# Editing an antibody Fv against LasR

The target is the Pseudomonas transcriptional activator protein LasR: MNLQRRQTPDVNADQPIHLTPREREVLLWCAYGKTSWEIGQIVGCKESTVNFHVSNILRKFAVNTRVAAVIKAIRYGMLNNQ

Our starting Fv, numbered sequentially along each chain, is: VH: QVQLVQSGAEVKKPGSSVKVSCKASGYNFNMSHISWVRQAPGQGLEYLGYILPLVDSTNYNEKFKGRVTITADKSTSTAYMELSSLRSEDTAVYYCARSSFIDGGYTPLAVWGQGTMVTVSS VL: DVVMTQSPLSLPVTLGQPASISCRSSQSLVHSNGVNLLNWFQQRPGQSPRRLIYKASNRDSGVPDRFSGSGSGTDFTLKISRVEAEDVGVYYCMQHVDLPWTFGQGTKLEIK

Modelled complex:
């Protein structure tokens, strides 16, 4: 289309947050209001393992709460592929 | 109501691949795990892996690492399991099964497909 | 992997008599809120498995009340109060507390 809109590639500036497939599923269930123990039942692991994934998600989004991570993920279009 | 209908029986040579389909109906395909389980003749049940179609999240039994690929097509409500580098010991009936939420809790393998016989013969 | 061990592996039963199948796990199946993540399945000859019991003791819809599950932690039991001809088949327990999900070896129930 218009090449002038791509004068500077913003791949590095647009910070895509990379979640592993397990982290994406965990975050999805957090967005649906599931607790860590409920998520553990769903994905087949201990609650402590879910909490480990949540910690990684919080770190990757640079936030302190899972609600904040969910809000950022929605704003970035990471959970609305339906 | 809830139905899982699998593709037909397959005869394969060692070293080849097989892809089994599982068409789902009667529930929200995107929000439920579809799991794959196999059963060799006269033997027990063995978990292969699952997919959550909404986000394409997968889990694979490490016994099959690198040989099993599970995918889903949300537009047709169909899950697929592909097993590569087939060996004679992969001869089995392959089942898909869905999870459900009952009484507010998650319960896997609630509804099963009819099974797909895969025969690997030299 | 969590190892699931069933006994007996073969169970001949007279029609109308009770049957009992044991399942033991190498790890506790109790999740943090006290729920036991153990399922029981029935596989009639030539058919797909059918889930009978979830969460150790809850019967699935359409499962006759002669089937009951009990137990907690590492020891679980499936009971059939009065065996009927249609109960012939293989019964499996399965844990879903930890991946990979694993099954017991199966118990083949036969009518004498």
């Amino acid at each position: 289309m218009n090449l002038q809109r791509r004068q500077t590639p913003d791949v590095n500036a647009d910070q895509p947050i990379h979640l592993t497939p397990r982290e994406r599923e965990v975050l999805l269930w957090c967005a649906y209001g599931k607790t860590s123990w409920e998520i553990g039942q769903i994905v087949g692991c201990k609650e402590s393992t879910v909490n480990f994934h949540v910690s990684n998600i919080l770190r990757k989004f640079a936030v302190n709460t899972r609600v904040a991570a969910v809000i950022k993920a929605i704003r970035y279009g990471m959970l609305n592929n339906q | 109501q809830v139905q899982l209908v699998q593709s037909g029986a397959e005869v394969k040579k060692p070293g080849s691949s097989v892809k089994v389909s599982c068409k789902a109906s009667g529930y929200n395909f995107n929000m439920s795990h579809i799991s794959w389980v196999r059963q060799a003749p006269g033997q027990g049940l063995e978990y292969l892996g699952y997919i959550l179609p909404l986000v394409d999240s997968t889990n694979y039994n490490e016994k099959f690492k690198g040989r099993v690929t599970i995918t889903a097509d949300k537009s047709t409500s169909t899950a697929y399991m592909e097993l590569s580098s087939l060996r004679s010991e992969d001869t089995a009936v392959y089942y898909c099964a869905r999870s459900s939420f009952i009484d507010g809790g998650y319960t896997p393998l609630a509804v099963w497909g009819q099974g797909t016989m895969v025969t690997v013969s030299s | 992997d969590v190892v699931m061990t069933q006994s007996p592996l073969s169970l001949p039963v007279t029609l109308g008599q009770p049957a009992s199948i044991s399942c033991r796990s190498s790890q506790s199946l109790v999740h943090s809120n006290g729920v036991n993540l153990l399922n029981w399945f029935q596989q009639r000859p030539g058919q797909s498995p059918r889930r009978l019991i979830y969460k150790a003791s809850n019967r699935d819809s359409g499962v006759p009340d002669r089937f009951s599950g009990s137990g907690s932690g590492t020891d679980f039991t499936l009971k059939i109060s009065r065996v009927e001809a249609e109960d012939v088949g293989v019964y499996y327990c399965m844990q879903h507390v930890d991946l990979p999900w694993t099954f017991g070896q199966g118990t083949k129930l036969e009518i004498k």

Every structure and outcome here is computed by a prediction model rather than measured, and real binding may differ.

Trial 1. We begin with heavy-chain Ser57Val + Tyr106Met. Ser57 hydrogen-bonds to target Glu25, and Tyr106 rests against target Gln41 and Ile42. Against the starting design, our template, the prediction is weaker binding. The variant cannot be placed reliably on the target. Valine has no hydroxyl and methionine no ring, so either loss could matter.

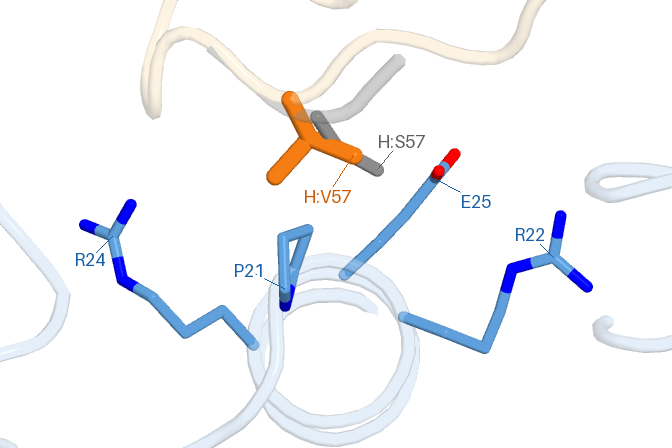
Heavy-chain Ser57Val, old side chain gray and new orange, with target Pro21, Arg22, Arg24 and Glu25 in blue. Here and below, any dashes link polar atoms that lie close in one sampled model; a bond that most other predictions lack is treated as absent in the text.

Trial 2. Next comes heavy-chain Tyr50Phe + Leu54Met. Tyr50 grazes target Arg22, Glu25 and Val43, while Leu54 lies against target Leu28 and Gln82. Applied to the template, the pair yields a far looser predicted binder. No dependable pose emerges, and the old contacts do little to explain why such conservative edits cost so much.

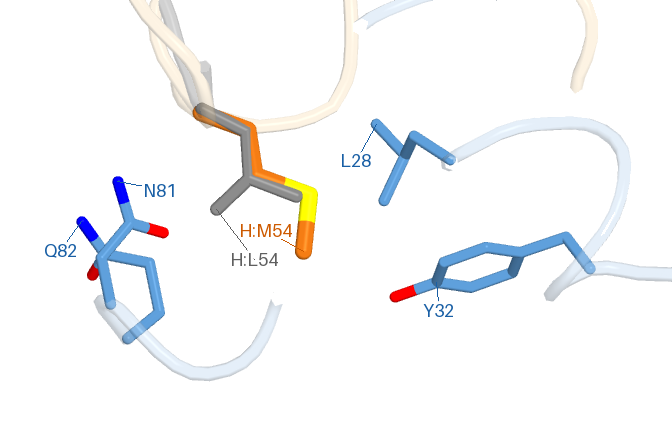
Heavy-chain Leu54Met, laid onto the template's pose, with target Leu28, Tyr32, Asn81 and Gln82.

Trial 3. Take heavy-chain Leu52Arg + light-chain Leu99Tyr. Leu52 sits against target Glu25 and Trp29, and Leu99 meets target Gly44, with a hydrogen bond between their backbones. The model's guess is that these edits greatly weaken binding. The pose becomes uncertain. Arginine might look a natural partner for Glu25, but it may be too long and polar beside Trp29, and the tyrosine could also be responsible.

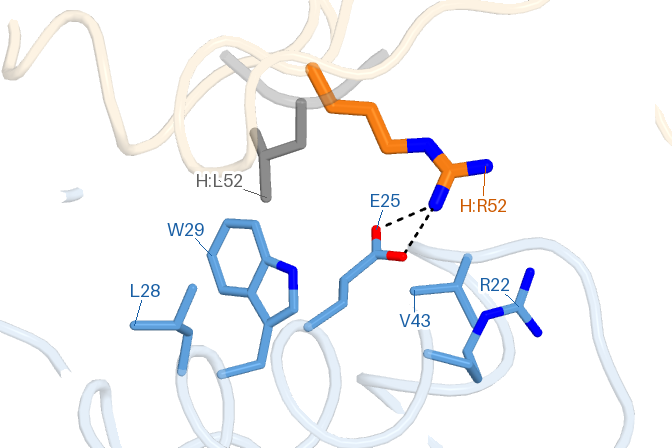
Heavy-chain Leu52Arg with target Arg22, Glu25, Leu28, Trp29 and Val43.

Trial 4. Now we have heavy-chain Asn30Leu + light-chain His96Leu. Asn30 only brushes target Gln82, as His96 does target Gln41 and Gly44. Relative to the template, the edits make a roughly equivalent predicted binder, and we leave them behind. Both leucines remain peripheral, skimming target Asn81 and Gly44 respectively. Contacts appear elsewhere, including a hydrogen bond from the heavy-chain Phe101 backbone to target Lys34, without evident benefit.

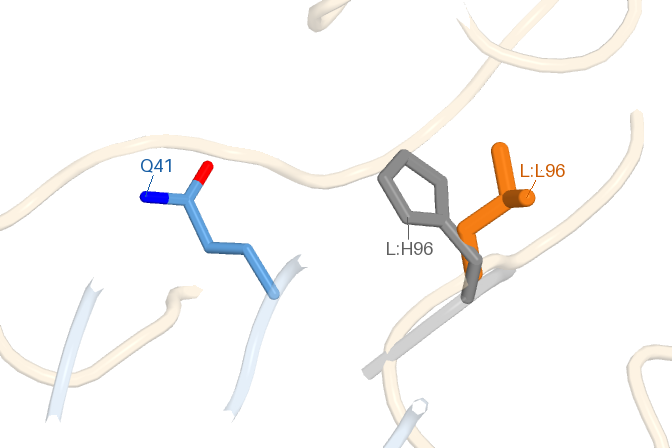
Light-chain His96Leu with target Gln41.

Trial 5. Consider light-chain Asp98Gln + Trp101Tyr. Asp98 lightly touches target Gly44 and Cys45, and Trp101 is just within reach of target Ile42 and Gly44. Predicted binding versus the template: stronger, so both edits are carried forward. Gln98 still only grazes Gly44, and Tyr101 Ile42, so the contacts do not explain the gain. Shedding a charge or some bulk may ease the approach.

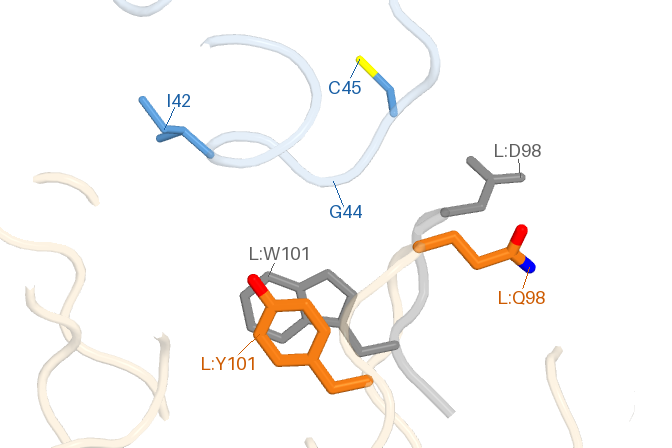
Light-chain Asp98Gln + Trp101Tyr with target Ile42, Gly44 and Cys45.

Trial 6. We turn to heavy-chain Leu52Tyr + Asn59Gln. Leu52 contacts target Glu25 and Trp29, and Asn59 brushes target Arg22. In this binder, the edits are predicted to yield a much looser grip. There is no trustworthy pose to inspect. Like arginine, tyrosine may overfill a space that suits leucine, although we cannot separate that from lengthening Asn59.

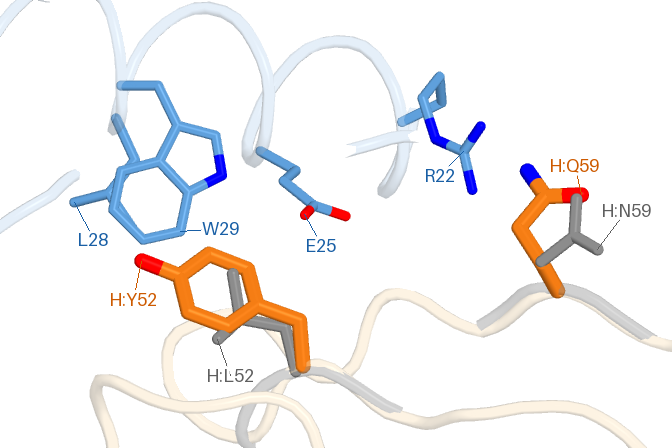
Heavy-chain Leu52Tyr + Asn59Gln, laid onto the template's pose, with target Arg22, Glu25, Leu28 and Trp29.

Trial 7. Here is light-chain His31Tyr + Leu99Met. His31 leans on target Trp37 and Gln41, and Leu99 on target Gly44. The expectation is that these edits strengthen binding, and the variant becomes our template. Tyr31 keeps both contacts, adds target Gly40, and hydrogen-bonds to the target backbone at Gln41, Cys45 and Glu47. Met99 bonds backbone to backbone with Gly44, while heavy-chain Asn59 gains hydrogen bonds to target Arg22 and the Val43 backbone. Tyrosine's longer reach is a plausible cause, but methionine may share the credit.

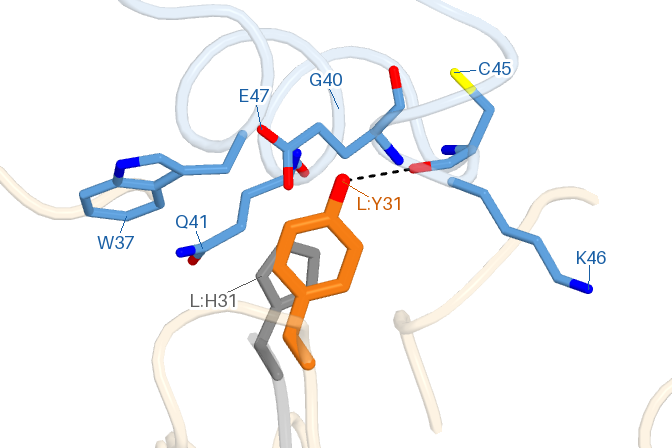
Light-chain His31Tyr with target Trp37, Gly40, Gln41, Cys45, Lys46 and Glu47.

Trial 8. Next is light-chain Tyr31Asn + Gln98Arg. Tyr31 holds the network just described, and Gln98 skims target Gly44. Relative to the template, this makes a far poorer predicted binder. Asn31 scarcely reaches target Trp37 and Gln41, and Arg98 lies against target Lys46, positive beside positive. Lost packing and charge repulsion probably outweigh a new hydrogen bond from light-chain Tyr101 to the target Ile42 backbone.

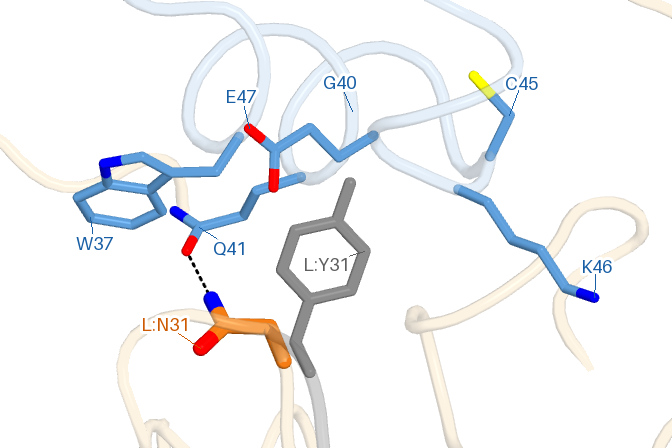
Light-chain Tyr31Asn with target Trp37, Gly40, Gln41, Cys45, Lys46 and Glu47.

Trial 9. Take heavy-chain Val55Phe + light-chain Asn33Ser. Val55 touches target Arg24 and Leu28, while Asn33 rests on target Trp37 and hydrogen-bonds to target Gln41. Modelled binding against the template: far weaker. Phe55 adds contact with target Leu79, but Ser33 loses the hydrogen bond and most of its packing. Elsewhere, light-chain Tyr31 rearranges its contacts, and heavy-chain Ser57 and Asn59 lose bonds to target Pro21 and Arg22, suggesting that the whole fit shifts.

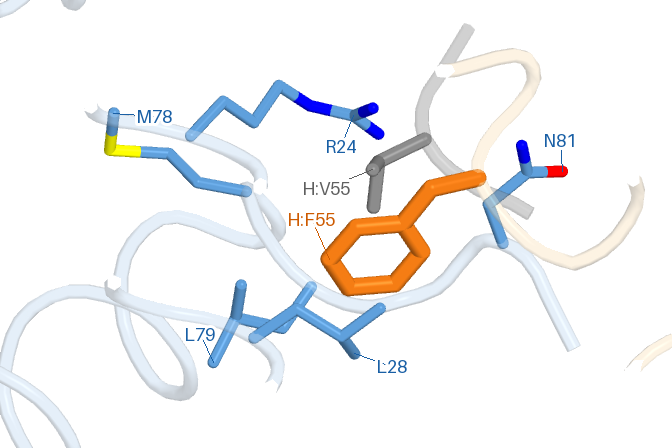
Heavy-chain Val55Phe with target Arg24, Leu28, Met78, Leu79 and Asn81.

Trial 10. Now consider heavy-chain His33Tyr + Ser57Tyr. His33 hydrogen-bonds to target Glu25 and presses on target Ile42, and Ser57 in this template bonds to the target Pro21 backbone. Applied here, the edits yield a far looser binder in the prediction. The model finds no convincing placement, perhaps because two larger rings crowd the area around Glu25.

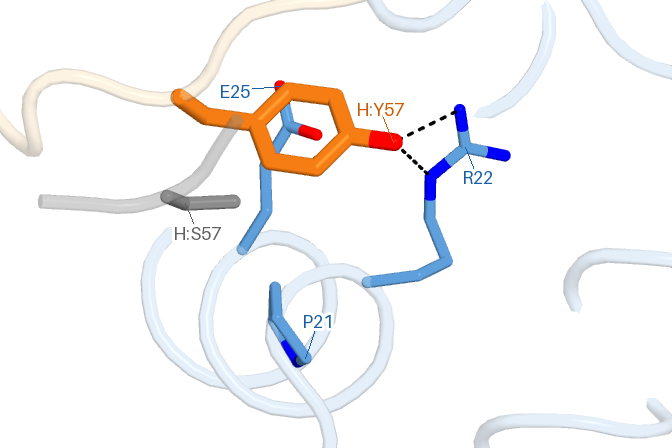
Heavy-chain Ser57Tyr with target Pro21, Arg22 and Glu25.

Trial 11. We move to heavy-chain His33Trp + Phe101Lys. His33 spans target Glu25 and Ile42, and Phe101 covers target Trp29 and Ile42. The model's guess is that binding weakens sharply. The pose is unresolved, but tryptophan may be too bulky to bond as histidine does, and lysine brings a charge to a hydrophobic patch.

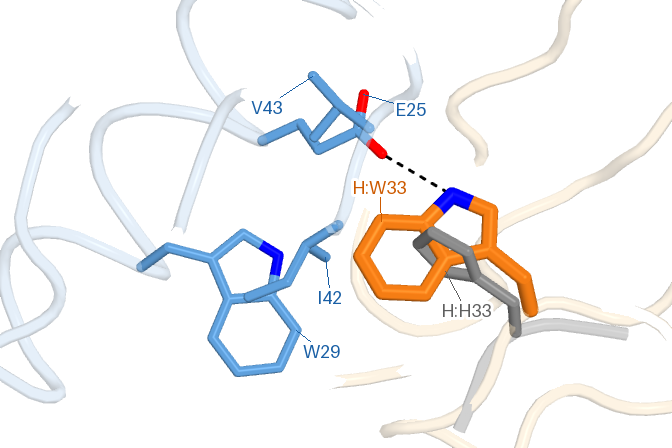
Heavy-chain His33Trp with target Glu25, Trp29, Ile42 and Val43.

Trial 12. Here we have heavy-chain Gly104Lys + Tyr106Lys. Gly104 grazes target Lys34, and Tyr106 lies on target Gln41 and Ile42. Compared with the template, the pair makes a poorer predicted binder. Neither lysine keeps a stable contact, although heavy-chain Met31 and Thr58 gain some. Losing the tyrosine ring is a likely cost, consistent with trial 1, and Lys34 may repel the added charge.

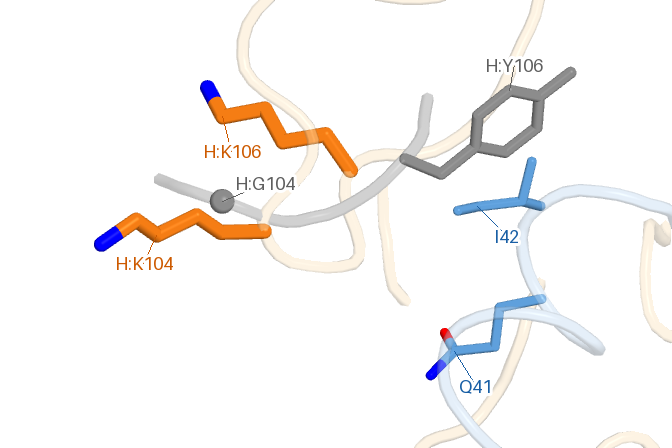
Heavy-chain Gly104Lys + Tyr106Lys with target Gln41 and Ile42.

Trial 13. Next comes light-chain Val97Ser + Met99Tyr. Val97 brushes target Gly44 and Cys45, while Met99 both packs against Gly44 and bonds to its backbone. Computed binding versus the template: much weaker. Ser97 remains marginal, and Tyr99 keeps the backbone bond but loses the packing. Heavy-chain Asn59 also loses its bonds to target Arg22 and Val43. As in trial 3, a rigid ring may fit here less well than leucine or methionine.

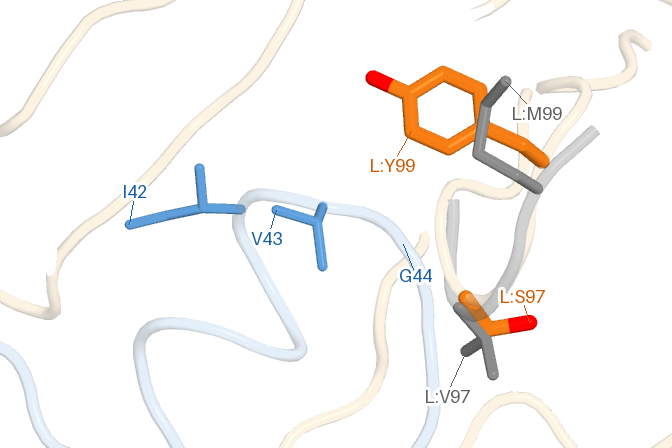
Light-chain Val97Ser + Met99Tyr with target Ile42, Val43 and Gly44.

Trial 14. Take heavy-chain His33Phe + light-chain Ser32Thr. Each old residue hydrogen-bonds to a target glutamate, His33 to Glu25 and Ser32 to Glu47. Together the edits yield a far looser predicted binder, with no reliable pose. Phenylalanine keeps a ring but cannot donate histidine's hydrogen bond. Threonine keeps a hydroxyl, though its extra methyl might misalign it.

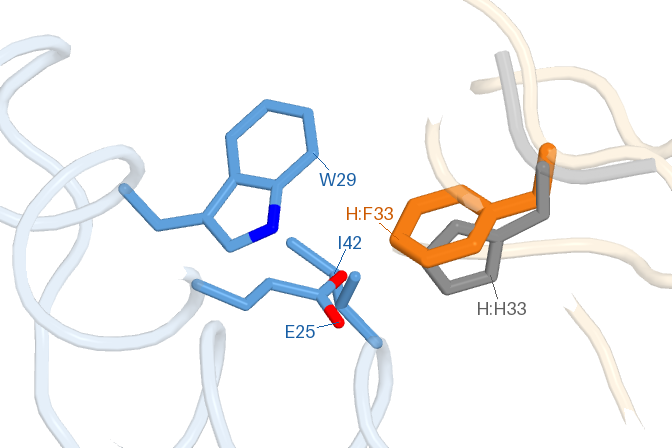
Heavy-chain His33Phe, laid onto the template's pose, with target Glu25, Trp29 and Ile42.

Trial 15. We come to heavy-chain His33Leu + Tyr50Asp. In this template, both His33 and Tyr50 hydrogen-bond to target Glu25. The expectation is that these edits greatly weaken binding. The model cannot settle on a pose, but chemistry offers a likely reason: the glutamate loses two donors and gains a negatively charged neighbor.

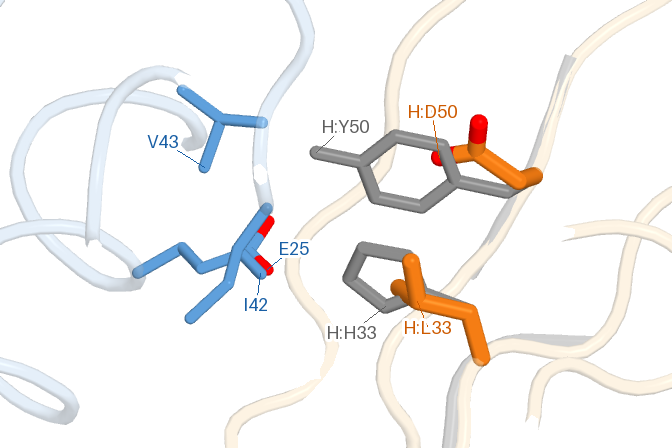
Heavy-chain His33Leu + Tyr50Asp, laid onto the template's pose, with target Glu25, Ile42 and Val43.

Trial 16. Now take heavy-chain Leu52Lys + light-chain Ser32Leu. Leu52 nestles among target Glu25, Leu28 and Trp29, and Ser32 bonds to target Glu47. Relative to the template, this makes a much poorer predicted binder, whose placement is uncertain. Lysine probably suits that largely hydrophobic site no better than arginine, and leucine has no hydroxyl to offer Glu47.

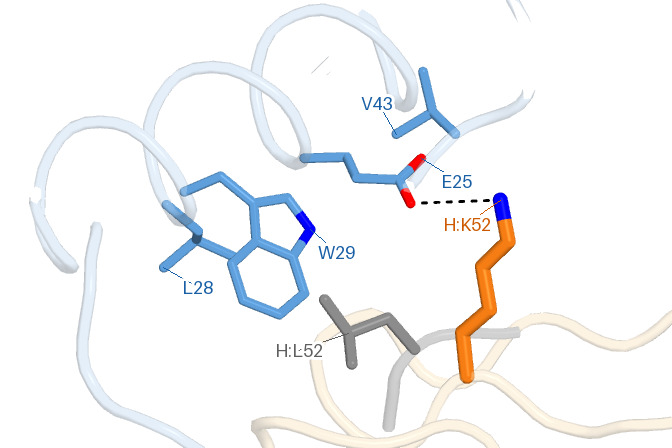
Heavy-chain Leu52Lys with target Glu25, Leu28, Trp29 and Val43.

Trial 17. Consider heavy-chain Leu54Ile + Gly105Leu. Leu54 touches target Leu28, Asn80 and Asn81, while Gly105 has no consistent contact. Predicted binding against the template: stronger, and we keep both edits. Ile54 retains Leu28 and Asn80 and bonds backbone to backbone with Asn81, while Leu105 reaches target Trp37. Hydrogen bonds also form from the heavy-chain Asp56 backbone to target Arg24, and from heavy-chain Lys74 to the Asn81 backbone. Covering the tryptophan, securing the target's tail, or both could explain the gain.

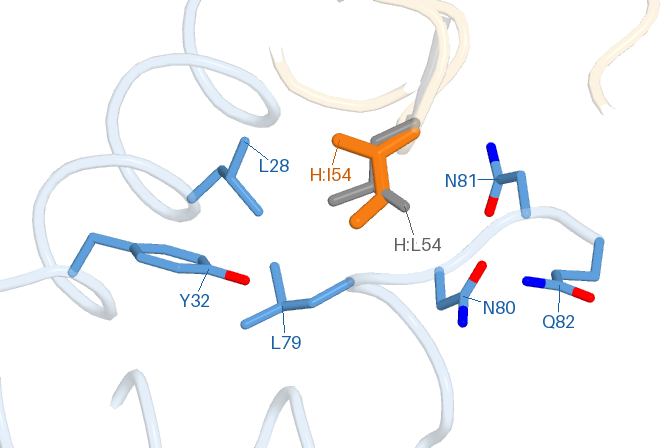
Heavy-chain Leu54Ile with target Leu28, Tyr32, Leu79, Asn80, Asn81 and Gln82.

Trial 18. Here is heavy-chain Tyr50Leu + light-chain Ser32Ile. Tyr50 packs against and hydrogen-bonds to target Glu25, and Ser32 bonds to target Glu47. Applied to the template, the edits yield a far looser predicted binder. Leu50 has no lasting contact, Ile32 rests on target Trp37 instead, and heavy-chain Ile54 loses its hold on target Leu28 and Asn81. Heavy-chain Ser57 picks up Glu25, but that apparently cannot make up for two lost hydroxyls.

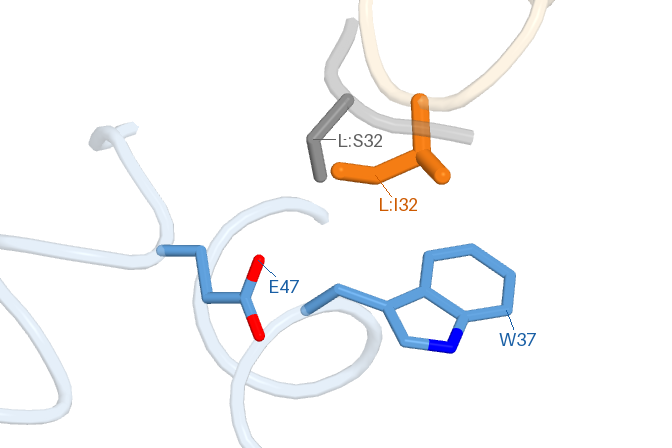
Light-chain Ser32Ile with target Trp37 and Glu47.

The best design overall comes from trial 17. It carries heavy-chain Leu54Ile + Gly105Leu and light-chain His31Tyr + Asp98Gln + Leu99Met + Trp101Tyr, and is predicted to bind far better than the start, with a confidently modelled interface.

Its sequence is: VH: QVQLVQSGAEVKKPGSSVKVSCKASGYNFNMSHISWVRQAPGQGLEYLGYILPIVDSTNYNEKFKGRVTITADKSTSTAYMELSSLRSEDTAVYYCARSSFIDGLYTPLAVWGQGTMVTVSS VL: DVVMTQSPLSLPVTLGQPASISCRSSQSLVYSNGVNLLNWFQQRPGQSPRRLIYKASNRDSGVPDRFSGSGSGTDFTLKISRVEAEDVGVYYCMQHVQMPYTFGQGTKLEIK

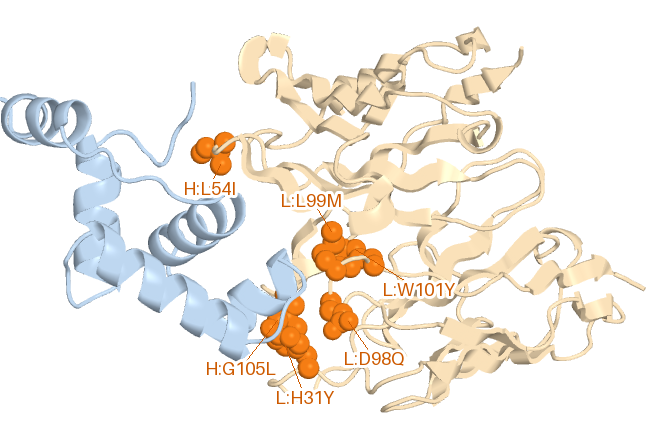
The final complex, target pale blue and binder pale orange, with side chains that differ from the start as orange spheres.

So what does this target want? Since every edit comes paired with another, preferences at single positions are inferences. The predictions favor well-fitted hydrogen-bond donors at two target glutamates: heavy-chain His33 and Tyr50 for Glu25, and light-chain Ser32 for Glu47. Around target Leu28 and Trp29 they favor compact aliphatic side chains, heavy-chain Leu52, Ile54 and Val55, with the rings of heavy-chain Phe101 and Tyr106 covering target Ile42.

From target Trp37 to Glu47, they favor light-chain Tyr31, which both packs and bonds to backbone, supported by light-chain Asn33 and hydrophobic heavy-chain Leu105 on Trp37. Near target Gly44 they prefer a flexible light-chain Met99 and a neutral light-chain Gln98.

They disfavor stripping or crowding the glutamates' partners, adding rings at heavy-chain 52, 55 or 57 or light-chain 99, and placing positive charge on the hydrophobic patches or beside target Lys46.